User: The target is an exonuclease domain-containing protein from Nocardiaceae. How can a nanobody grip a site where acidic and basic side chains sit among greasy ones?

Target: MSVDGFVFVDLETTGTRAAEHEILEIGFALYSVDLEPVERFEMLAVTTGTAVLIERVRNDPAYDFITRMHTKNGLFAELEKQLVTLGDNVPEDLSGYESEIVDILARWGVDESTPLCGCSHRMDREFLDRWLPKVEAMFSYRMIDARSFCEAGAILDAGRTAERLQLVDEYGTANHRVAEDIHYAANLLRVFHDRAPIPFGA

Starting nanobody: QVQLQESGGGLVQPGGSLRLSCAASGSVSSIKGMGWYRQPPGKQREWVATIVGKLIISYADSVKGRFAISRDNAKNTVYLQMNDLKPEDTAVYYCNAYTDSGDSWGQGTQVTVSS

Predicted structure:
């Protein structure tokens, strides 16, 4: 049975280019036709190479911004903790997660008619294509990008758009973690369709 | 077919803890993931937590940090450790397992958080 609602994605990465950078955190969320949260999963994308990756990123000046961001938002610390928690169950690469992700999305009814929702998520889709291609292939090539409403609104009615963005920000801001960033994307879609935002954590 | 048996519900004071268990039997090799849902009084059933394979664990925001889902593969049993319980956690808790052919549900176990 096809999805009845919206499926959002967000990834956290070591950079913006799928050919050179790696996924650190993966989030997907199912929202109802009323844009209310139904179910979500997020996961830390730890592999046997993650400790070396984090050390390399921390020691490379080209990654100073990424290092500061993921130190501040706690992602690096959580990745290190997850390596300990999983121990011998840490997969060698991201393909070790792929069947589990496919199973969850299939249960939600994701198929080739399902648009991928998110916020500025063309980049995220490129990472899925590179690192989790079976997951990427589950979705329609079509996307619902919440940022597009903001961009169009800024041109068509900047004043109203600024008010809408301020309202969304009162209910939680993006912090470069997948759960919070998905919540933000869903609230953008809500407000641009005349629905009240939902508080994070509700 | 997969059969699910919940246990561990009961009455507890606010701030207390309970541990729910869900034992799976039957075609257990067909299970792709398991989870917990709850139905508060007068409300629709809502998702609480999911465990898929050995790698993916997810929680609803309202329980994150207080509840922990875990699994014992040898016993085909999934647990829900519920800490710092609040009156809002009062509900019938249902175990869920899903397969290629659909979802299986337990009969539910009542959790009541009350002074």
């Amino acid at each position: 049975m096809s999805v009845d609602g919206f499926v959002f994605v967000d990834l956290e990465t070591t950079g913006t280019r799928a050919a050179e950078h790696e996924i650190l955190e993966i989030g997907f969320a199912l929202y109802s036709v009323d844009l209310e949260p139904v179910e979500r999963f997020e996961m830390l994308a730890v592999t046997t190479g993650t400790a070396v990756l984090i050390e390399r990123v921390r020691n490379d000046p080209a990654y100073d911004f990424i290092t500061r961001m993921h130190t501040k938002n706690g992602l690096f610390a959580e990745l290190e903790k997850q390596l300990v928690t999983l121990g011998d169950n840490v997969p060698e690469d991201l393909s070790g997660y792929e069947s589990e992700i496919v199973d969850i999305l299939a249960r939600w009814g994701v198929d080739e008619s399902t648009p991928l929702c998110g916020c500025s998520h063309r980049m995220d889709r490129e990472f899925l294509d590179r690192w989790l291609p079976k997951v990427e292939a589950m979705f329609s090539y079509r996307m619902i990008d919440a940022r597009s409403f903001c961009e169009a609104g800024a041109i068509l009615d900047a004043g109203r758009t600024a008010e809408r963005l301020q309202l969304v920000d009162e209910y939680g801001t993006a912090n470069h973690r997948v759960a919070e960033d998905i919540h933000y994307a869903a609230n953008l879609l809500r407000v641009f369709h005349d629905r009240a935002p939902i508080p994070f954590g509700a | 077919q997969v059969q699910l048996q919940e246990s561990g519900g009961g009455l507890v004071q606010p701030g207390g803890s309970l541990r729910l268990s869900c034992a799976a039997s039957g075609s257990v090799s067909s299970i792709k993931g398991m989870g917990w849902y709850r139905q508060p009084p007068g409300k629709q059933r809502e998702w609480v937590a999911t465990i898929v394979g050995k790698l993916i664990i997810s929680y609803a925001d309202s329980v994150k940090g207080r509840f922990a889902i875990s699994r014992d593969n040898a016993k085909n049993t999934v647990y829900l450790q519920m800490n710092d319980l609040k009156p809002e956690d009062t509900a019938v808790y249902y175990c869920n397992a899903y397969t290629d052919s659909g979802d299986s549900w337990g009969q539910g176990t009542q959790v009541t958080v009350s002074s």

Expert: It must cover the hydrophobic patches without stranding the neighboring charges. Every structure and outcome here is computed, and none is measured. Numbering runs sequentially along each chain, not by an antibody scheme. Substituted residues are always the nanobody's, and the residues they touch are the target's.

User: The opening round is Gly53 to Asp with Lys54 to Glu, in CDR2. The glycine grazes Glu100, and the lysine's backbone hydrogen-bonds to it.

Expert: The pair ranks far lower, with no reliable pose. Added negative charge probably repels Glu100.

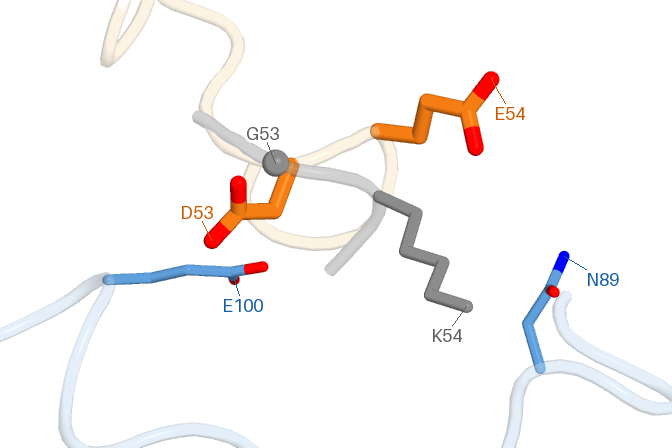
Gly53 to Asp and Lys54 to Glu overlaid on the earlier pose near Asn89 and Glu100, with old side chains gray, new ones orange and target residues blue. Throughout, dashed lines are the polar contacts of just the one model drawn; the discussion ignores those that don't recur across predictions.

User: What about Ser58 to Thr with Tyr98 to Lys? The serine lies against Phe41, the CDR3 tyrosine against the target's Asp103 and Arg107.

Expert: Computed binding drops sharply, and no convincing complex forms. Lysine may be unwelcome beside Arg107, though either substitution could be responsible.

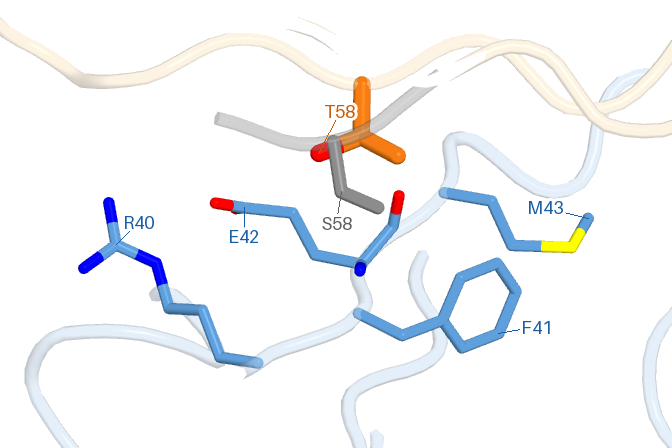
Ser58 to Thr near Arg40, Phe41 and Glu42.

User: And Val52 to Ile with Tyr98 to Phe? The valine rests on Glu100 and Ile104, along the helix that Tyr98 touches.

Expert: This is predicted to be beneficial and becomes the working design. Ile52 keeps the valine's partners, while Phe98 adds Ile104 to the tyrosine's. Closer hydrophobic packing may help, but the credit cannot be divided here.

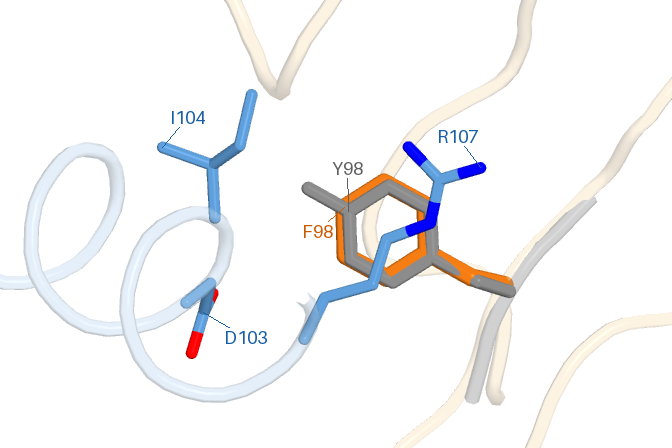
Tyr98 to Phe beside the target's Asp103, Ile104 and Arg107.

User: Next, Thr50 to Gly with Ser58 to Asn. Thr50 hydrogen-bonds to Glu39; Ser58 touches Phe41 and now bonds to the Arg40 backbone.

Expert: A large predicted loss follows, without a dependable pose. Both substitutions may disturb the hold on this target strand.

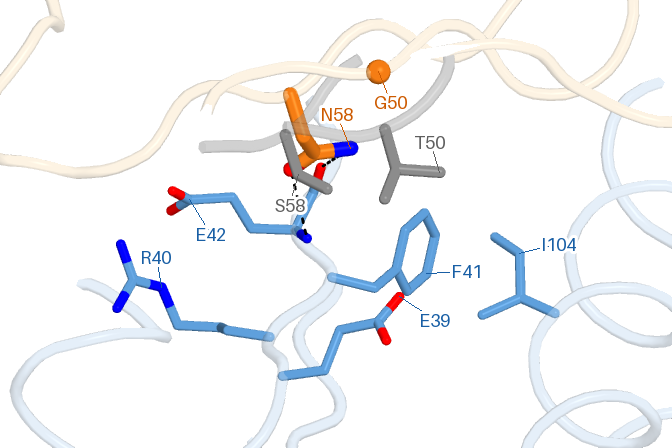
Thr50 to Gly and Ser58 to Asn near Glu39, Arg40 and Phe41.

User: Suppose Phe98 goes back to Tyr. Its ring covers the target's Asp103, Ile104 and Arg107.

Expert: That is predicted to bind much worse. Tyrosine gains hydrogen bonding to the helix backbone but leaves Ile104, and the nanobody's Lys54 and Leu55 lose their backbone bonds to Glu100. The hydroxyl seems to shift the fit.

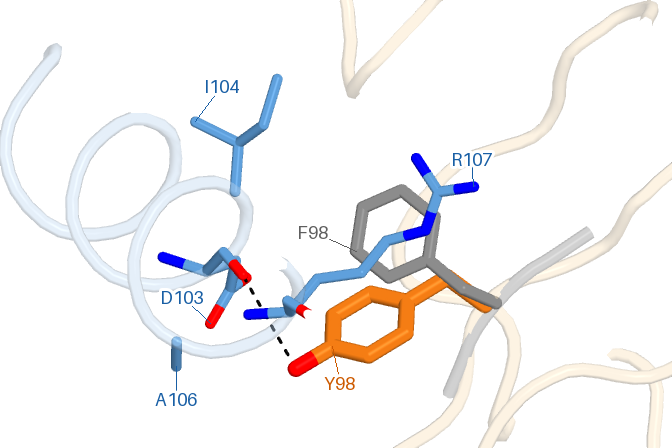
Phe98 to Tyr beside the target's Asp103, Ile104 and Arg107.

User: What of Tyr59 to Phe? Its backbone hydrogen-bonds to Arg40.

Expert: It ranks lower. The backbone bond survives, so the contacts do not explain why.

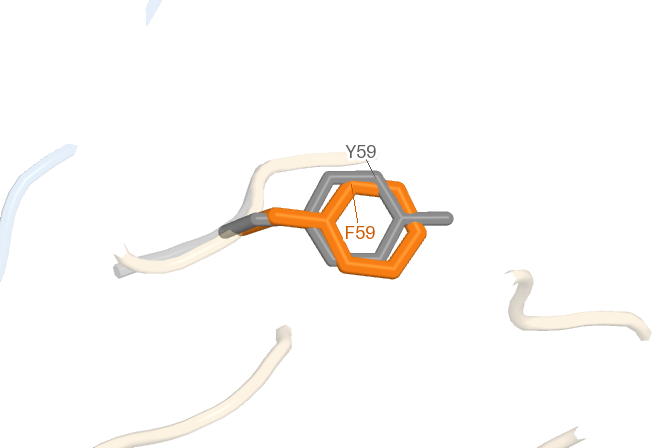
Tyr59 to Phe, with no target residue near enough to draw.

User: And Phe98 to Ser, replacing the ring that lies against the helix?

Expert: Computed binding goes down steeply, and the pose becomes uncertain. Serine is probably too small to cover that surface.

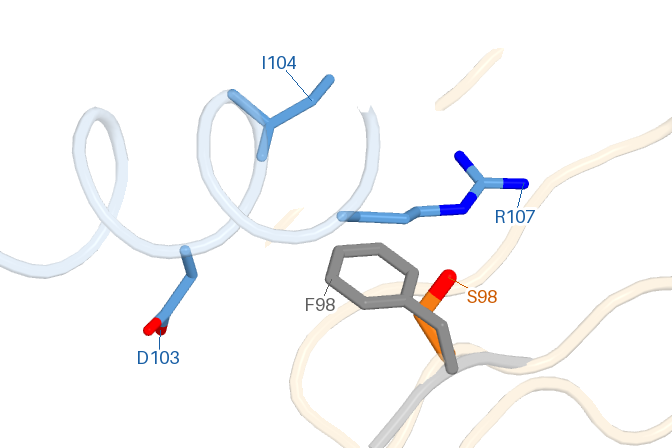
Phe98 to Ser overlaid on the earlier pose near the target's Asp103, Ile104 and Arg107.

User: How does Asn96 to Trp fare? The asparagine hydrogen-bonds to Arg107.

Expert: It is predicted to be deleterious. Tryptophan leans on Arg107 without that bond, and the nanobody's Tyr37 loses its own bond to the arginine. The bulky ring likely disrupts this polar cluster.

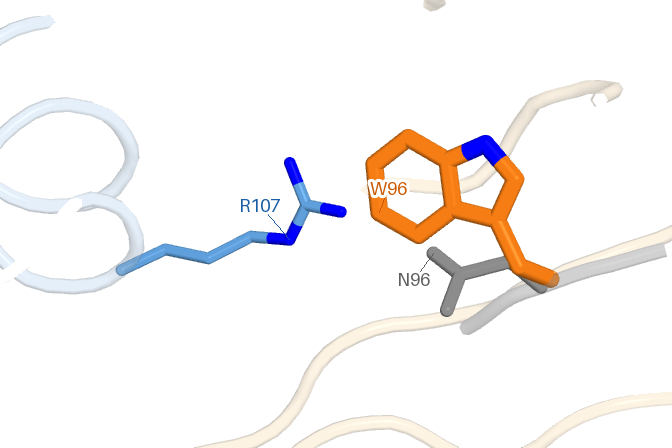
Asn96 to Trp beside Arg107.

User: Take Gly53 to Tyr with Leu55 to Glu. Gly53 skims Glu100; Leu55 nestles among Leu86, Pro91, Tyr97 and Glu100, with a backbone bond to the last.

Expert: The variant ranks far lower and has no trustworthy pose. Charge in a greasy patch or bulk replacing glycine could explain it.

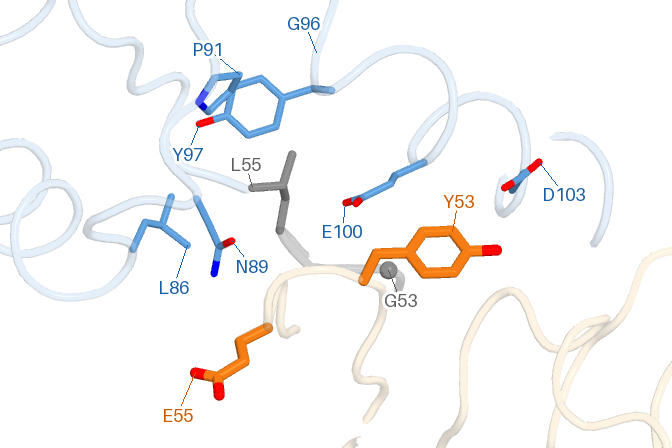
Gly53 to Tyr and Leu55 to Glu overlaid on the earlier pose near Leu86, Pro91, Tyr97 and Glu100.

User: Then Gly33 to Ile, in CDR1, with Ile52 back to Val? Gly33 has no lasting contact, and Ile52 touches Glu100 and Ile104.

Expert: This is a predicted gain, and both enter the working design. Ile33 reaches the target's Asp103, Ile104 and Arg107, Val52 keeps the same partners, and Phe98 now touches only Arg107. Ile33 plausibly fills a gap, although its effect is not isolated.

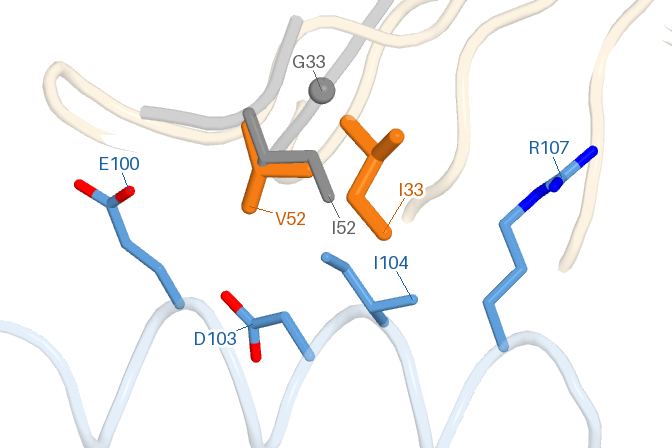
Gly33 to Ile and Ile52 to Val near the target's Glu100, Asp103, Ile104 and Arg107.

User: Consider Gly53 to Phe with the nanobody's own Asp103 to Asn. Gly53 brushes Glu100, and the aspartate forms a salt bridge with Arg107.

Expert: Computed binding goes down. Phe53 adds no real contact, and asparagine offers Arg107 only a hydrogen bond. Losing the charge pair is a possible cause.

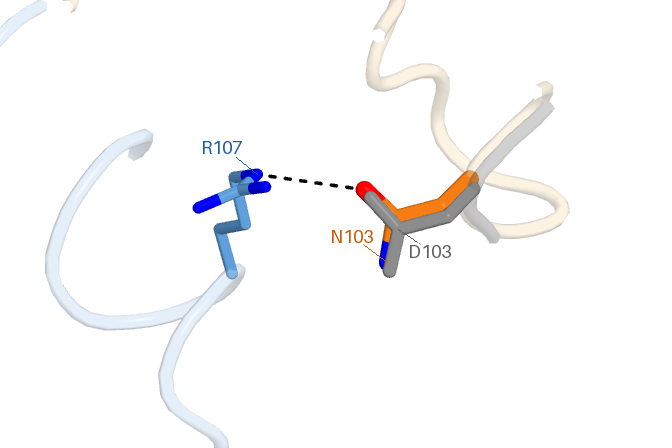
The nanobody's Asp103 to Asn beside Arg107.

User: What about Ile33 to His with the nanobody's Asp103 to Trp? One packs against the helix, and the other pairs with Arg107.

Expert: Together they are predicted to be strongly deleterious. His33 hydrogen-bonds to Arg107 and tryptophan rests against it, but the salt bridge and the bond from the nanobody's Asn96 vanish. The new contacts apparently cannot compensate.

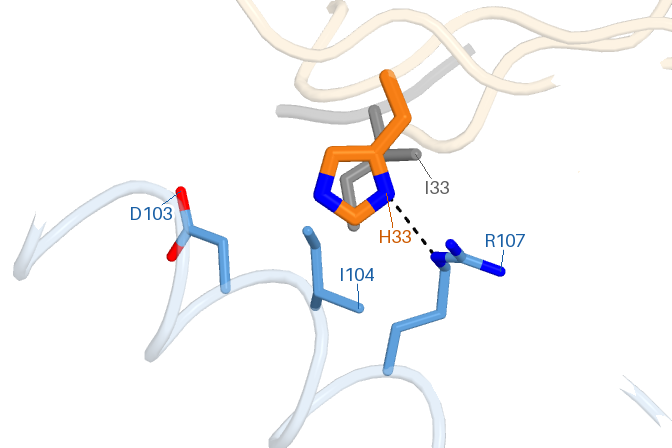
Ile33 to His near the target's Asp103, Ile104 and Arg107.

User: And Ser58 to Arg with Phe98 to Tyr? Ser58 meets Phe41 and the Arg40 backbone, while Phe98 lies on Arg107.

Expert: The result ranks much lower. Arg58 gains a salt bridge to Glu42 and Tyr98 stays on Arg107, but the nanobody's Tyr37 and Trp47 lose hold of Glu39. Arginine may displace the framework, though Tyr98 alone was already costly.

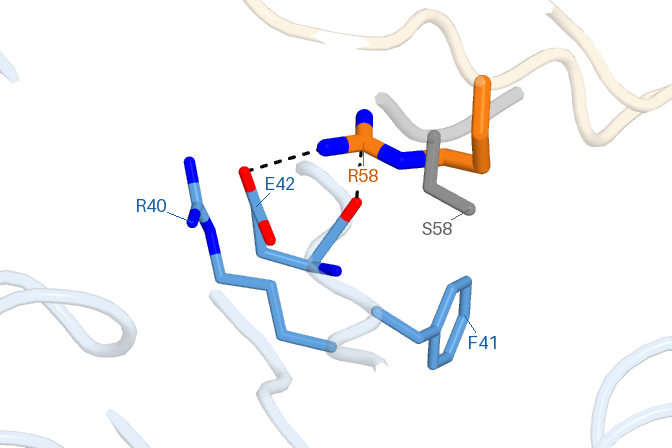
Ser58 to Arg beside Arg40, Phe41 and Glu42.

User: What does Leu55 to Glu do by itself? The leucine still touches Leu86, Pro91, Tyr97 and Glu100.

Expert: It brings a large predicted loss and no settled pose. A carboxylate probably suits neither the hydrophobic patch nor nearby Glu100.

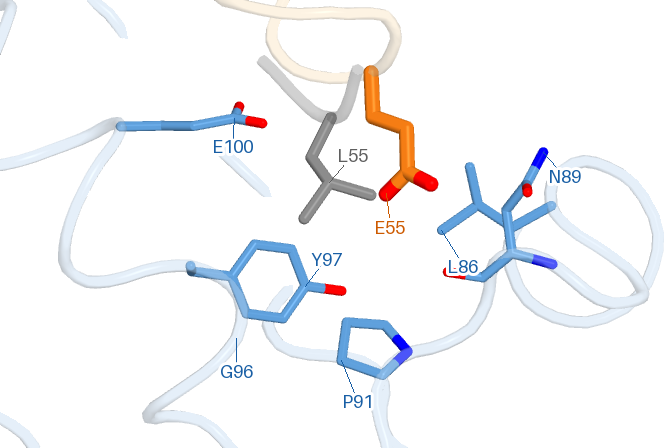
Leu55 to Glu overlaid on the earlier pose near Leu86, Pro91, Tyr97 and Glu100.

User: Now Tyr59 to Pro with Phe98 to Ala. Tyr59 only skirts Arg40 at this point, and Phe98 rests on Arg107.

Expert: This is predicted to bind far worse. Both keep those contacts, but the nanobody's Ile56 leaves Phe41 and Met43. Proline may distort the CDR2 strand, and alanine covers less than a ring.

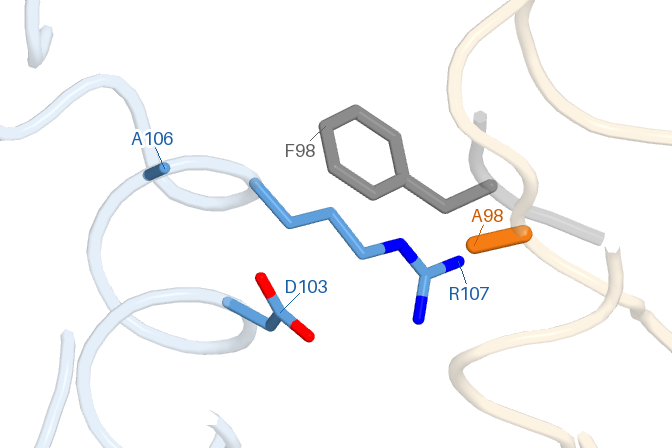
Phe98 to Ala near the target's Asp103, Ala106 and Arg107.

User: How about Ile33 to Tyr? The isoleucine contacts the target's Asp103, Ile104 and Arg107.

Expert: It ranks lower. Tyrosine touches the same residues, but the nanobody's Lys54, Leu55 and Ile56 lose their backbone bonds to Glu100. The larger ring may nudge CDR2 away.

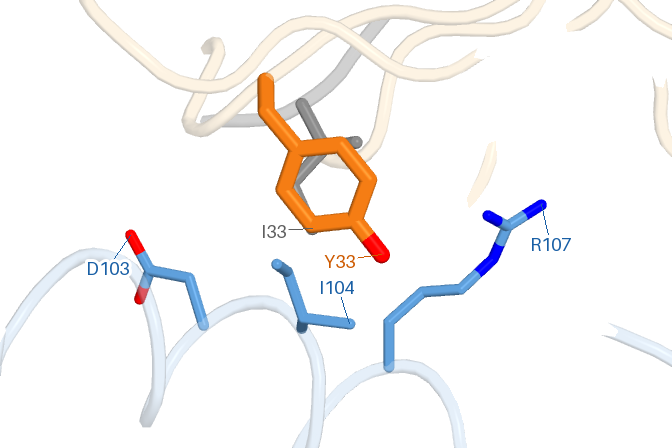
Ile33 to Tyr beside the target's Asp103, Ile104 and Arg107.

User: And Ile33 to Asp, against that same stretch of helix?

Expert: Computed binding falls a long way. Aspartate forms a salt bridge with Arg107 but abandons the target's Asp103 and Ile104. Hydrophobic fit seems to matter more here than charge pairing.

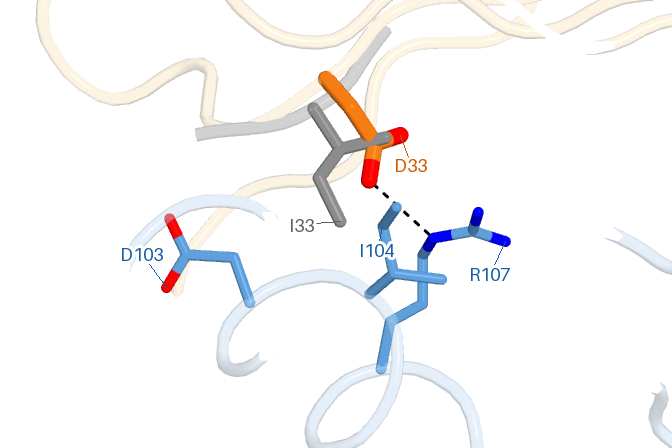
Ile33 to Asp beside the target's Asp103, Ile104 and Arg107.

User: What about Leu55 to Pro? The leucine sits against Leu86, Pro91 and Tyr97, and both touches and backbone-bonds to Glu100.

Expert: It ranks higher and becomes the working design. Proline only grazes Gln82 and Leu86, and the loop's backbone bonds to Glu100 go, but the nanobody's Lys54 now reaches Asn89 and Pro91. Proline may reshape the turn in the lysine's favor.

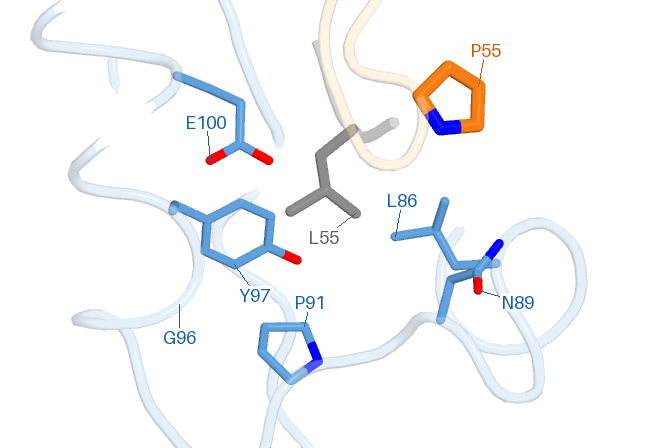
Leu55 to Pro near Leu86, Asn89, Pro91 and Glu100.

User: Which design comes out best overall?

Expert: That one, carrying Gly33 to Ile, Leu55 to Pro and Tyr98 to Phe. It ranks far above the start, with a confidently predicted interface.

Final nanobody: QVQLQESGGGLVQPGGSLRLSCAASGSVSSIKIMGWYRQPPGKQREWVATIVGKPIISYADSVKGRFAISRDNAKNTVYLQMNDLKPEDTAVYYCNAFTDSGDSWGQGTQVTVSS

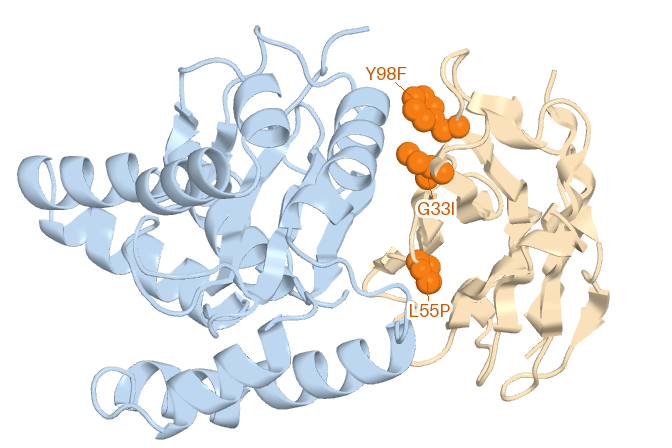
The whole final complex, with the target pale blue, the nanobody pale orange and side chains that differ from the start as orange spheres.

User: So what does this target want from a binder?

Expert: Against the target's helix, the predictions favor hydrophobic side chains of the right size: Ile33 and Val52 over Ile104, and Phe98 on Arg107. That arginine also takes polar partners in the nanobody's Tyr37, Asn96 and Asp103, while Lys32 pairs with the target's Asp103.

In CDR2, they favor Pro55 beside Lys54, which forms a salt bridge with Glu100, and Ile56 covering Phe41 and Met43. Along the target's strand, the best model keeps a small Ser58, Tyr59 bonded to Arg40, Trp47 packed on Glu39 and Arg40, and salt bridges from Asp61 to Arg40 and Lys64 to Glu42.

They disfavor acids at the CDR2 tip, charge or a large ring at position 33, tryptophan at 96, and tyrosine or a small residue at 98. A new salt bridge does not by itself improve predicted binding when packing is lost elsewhere.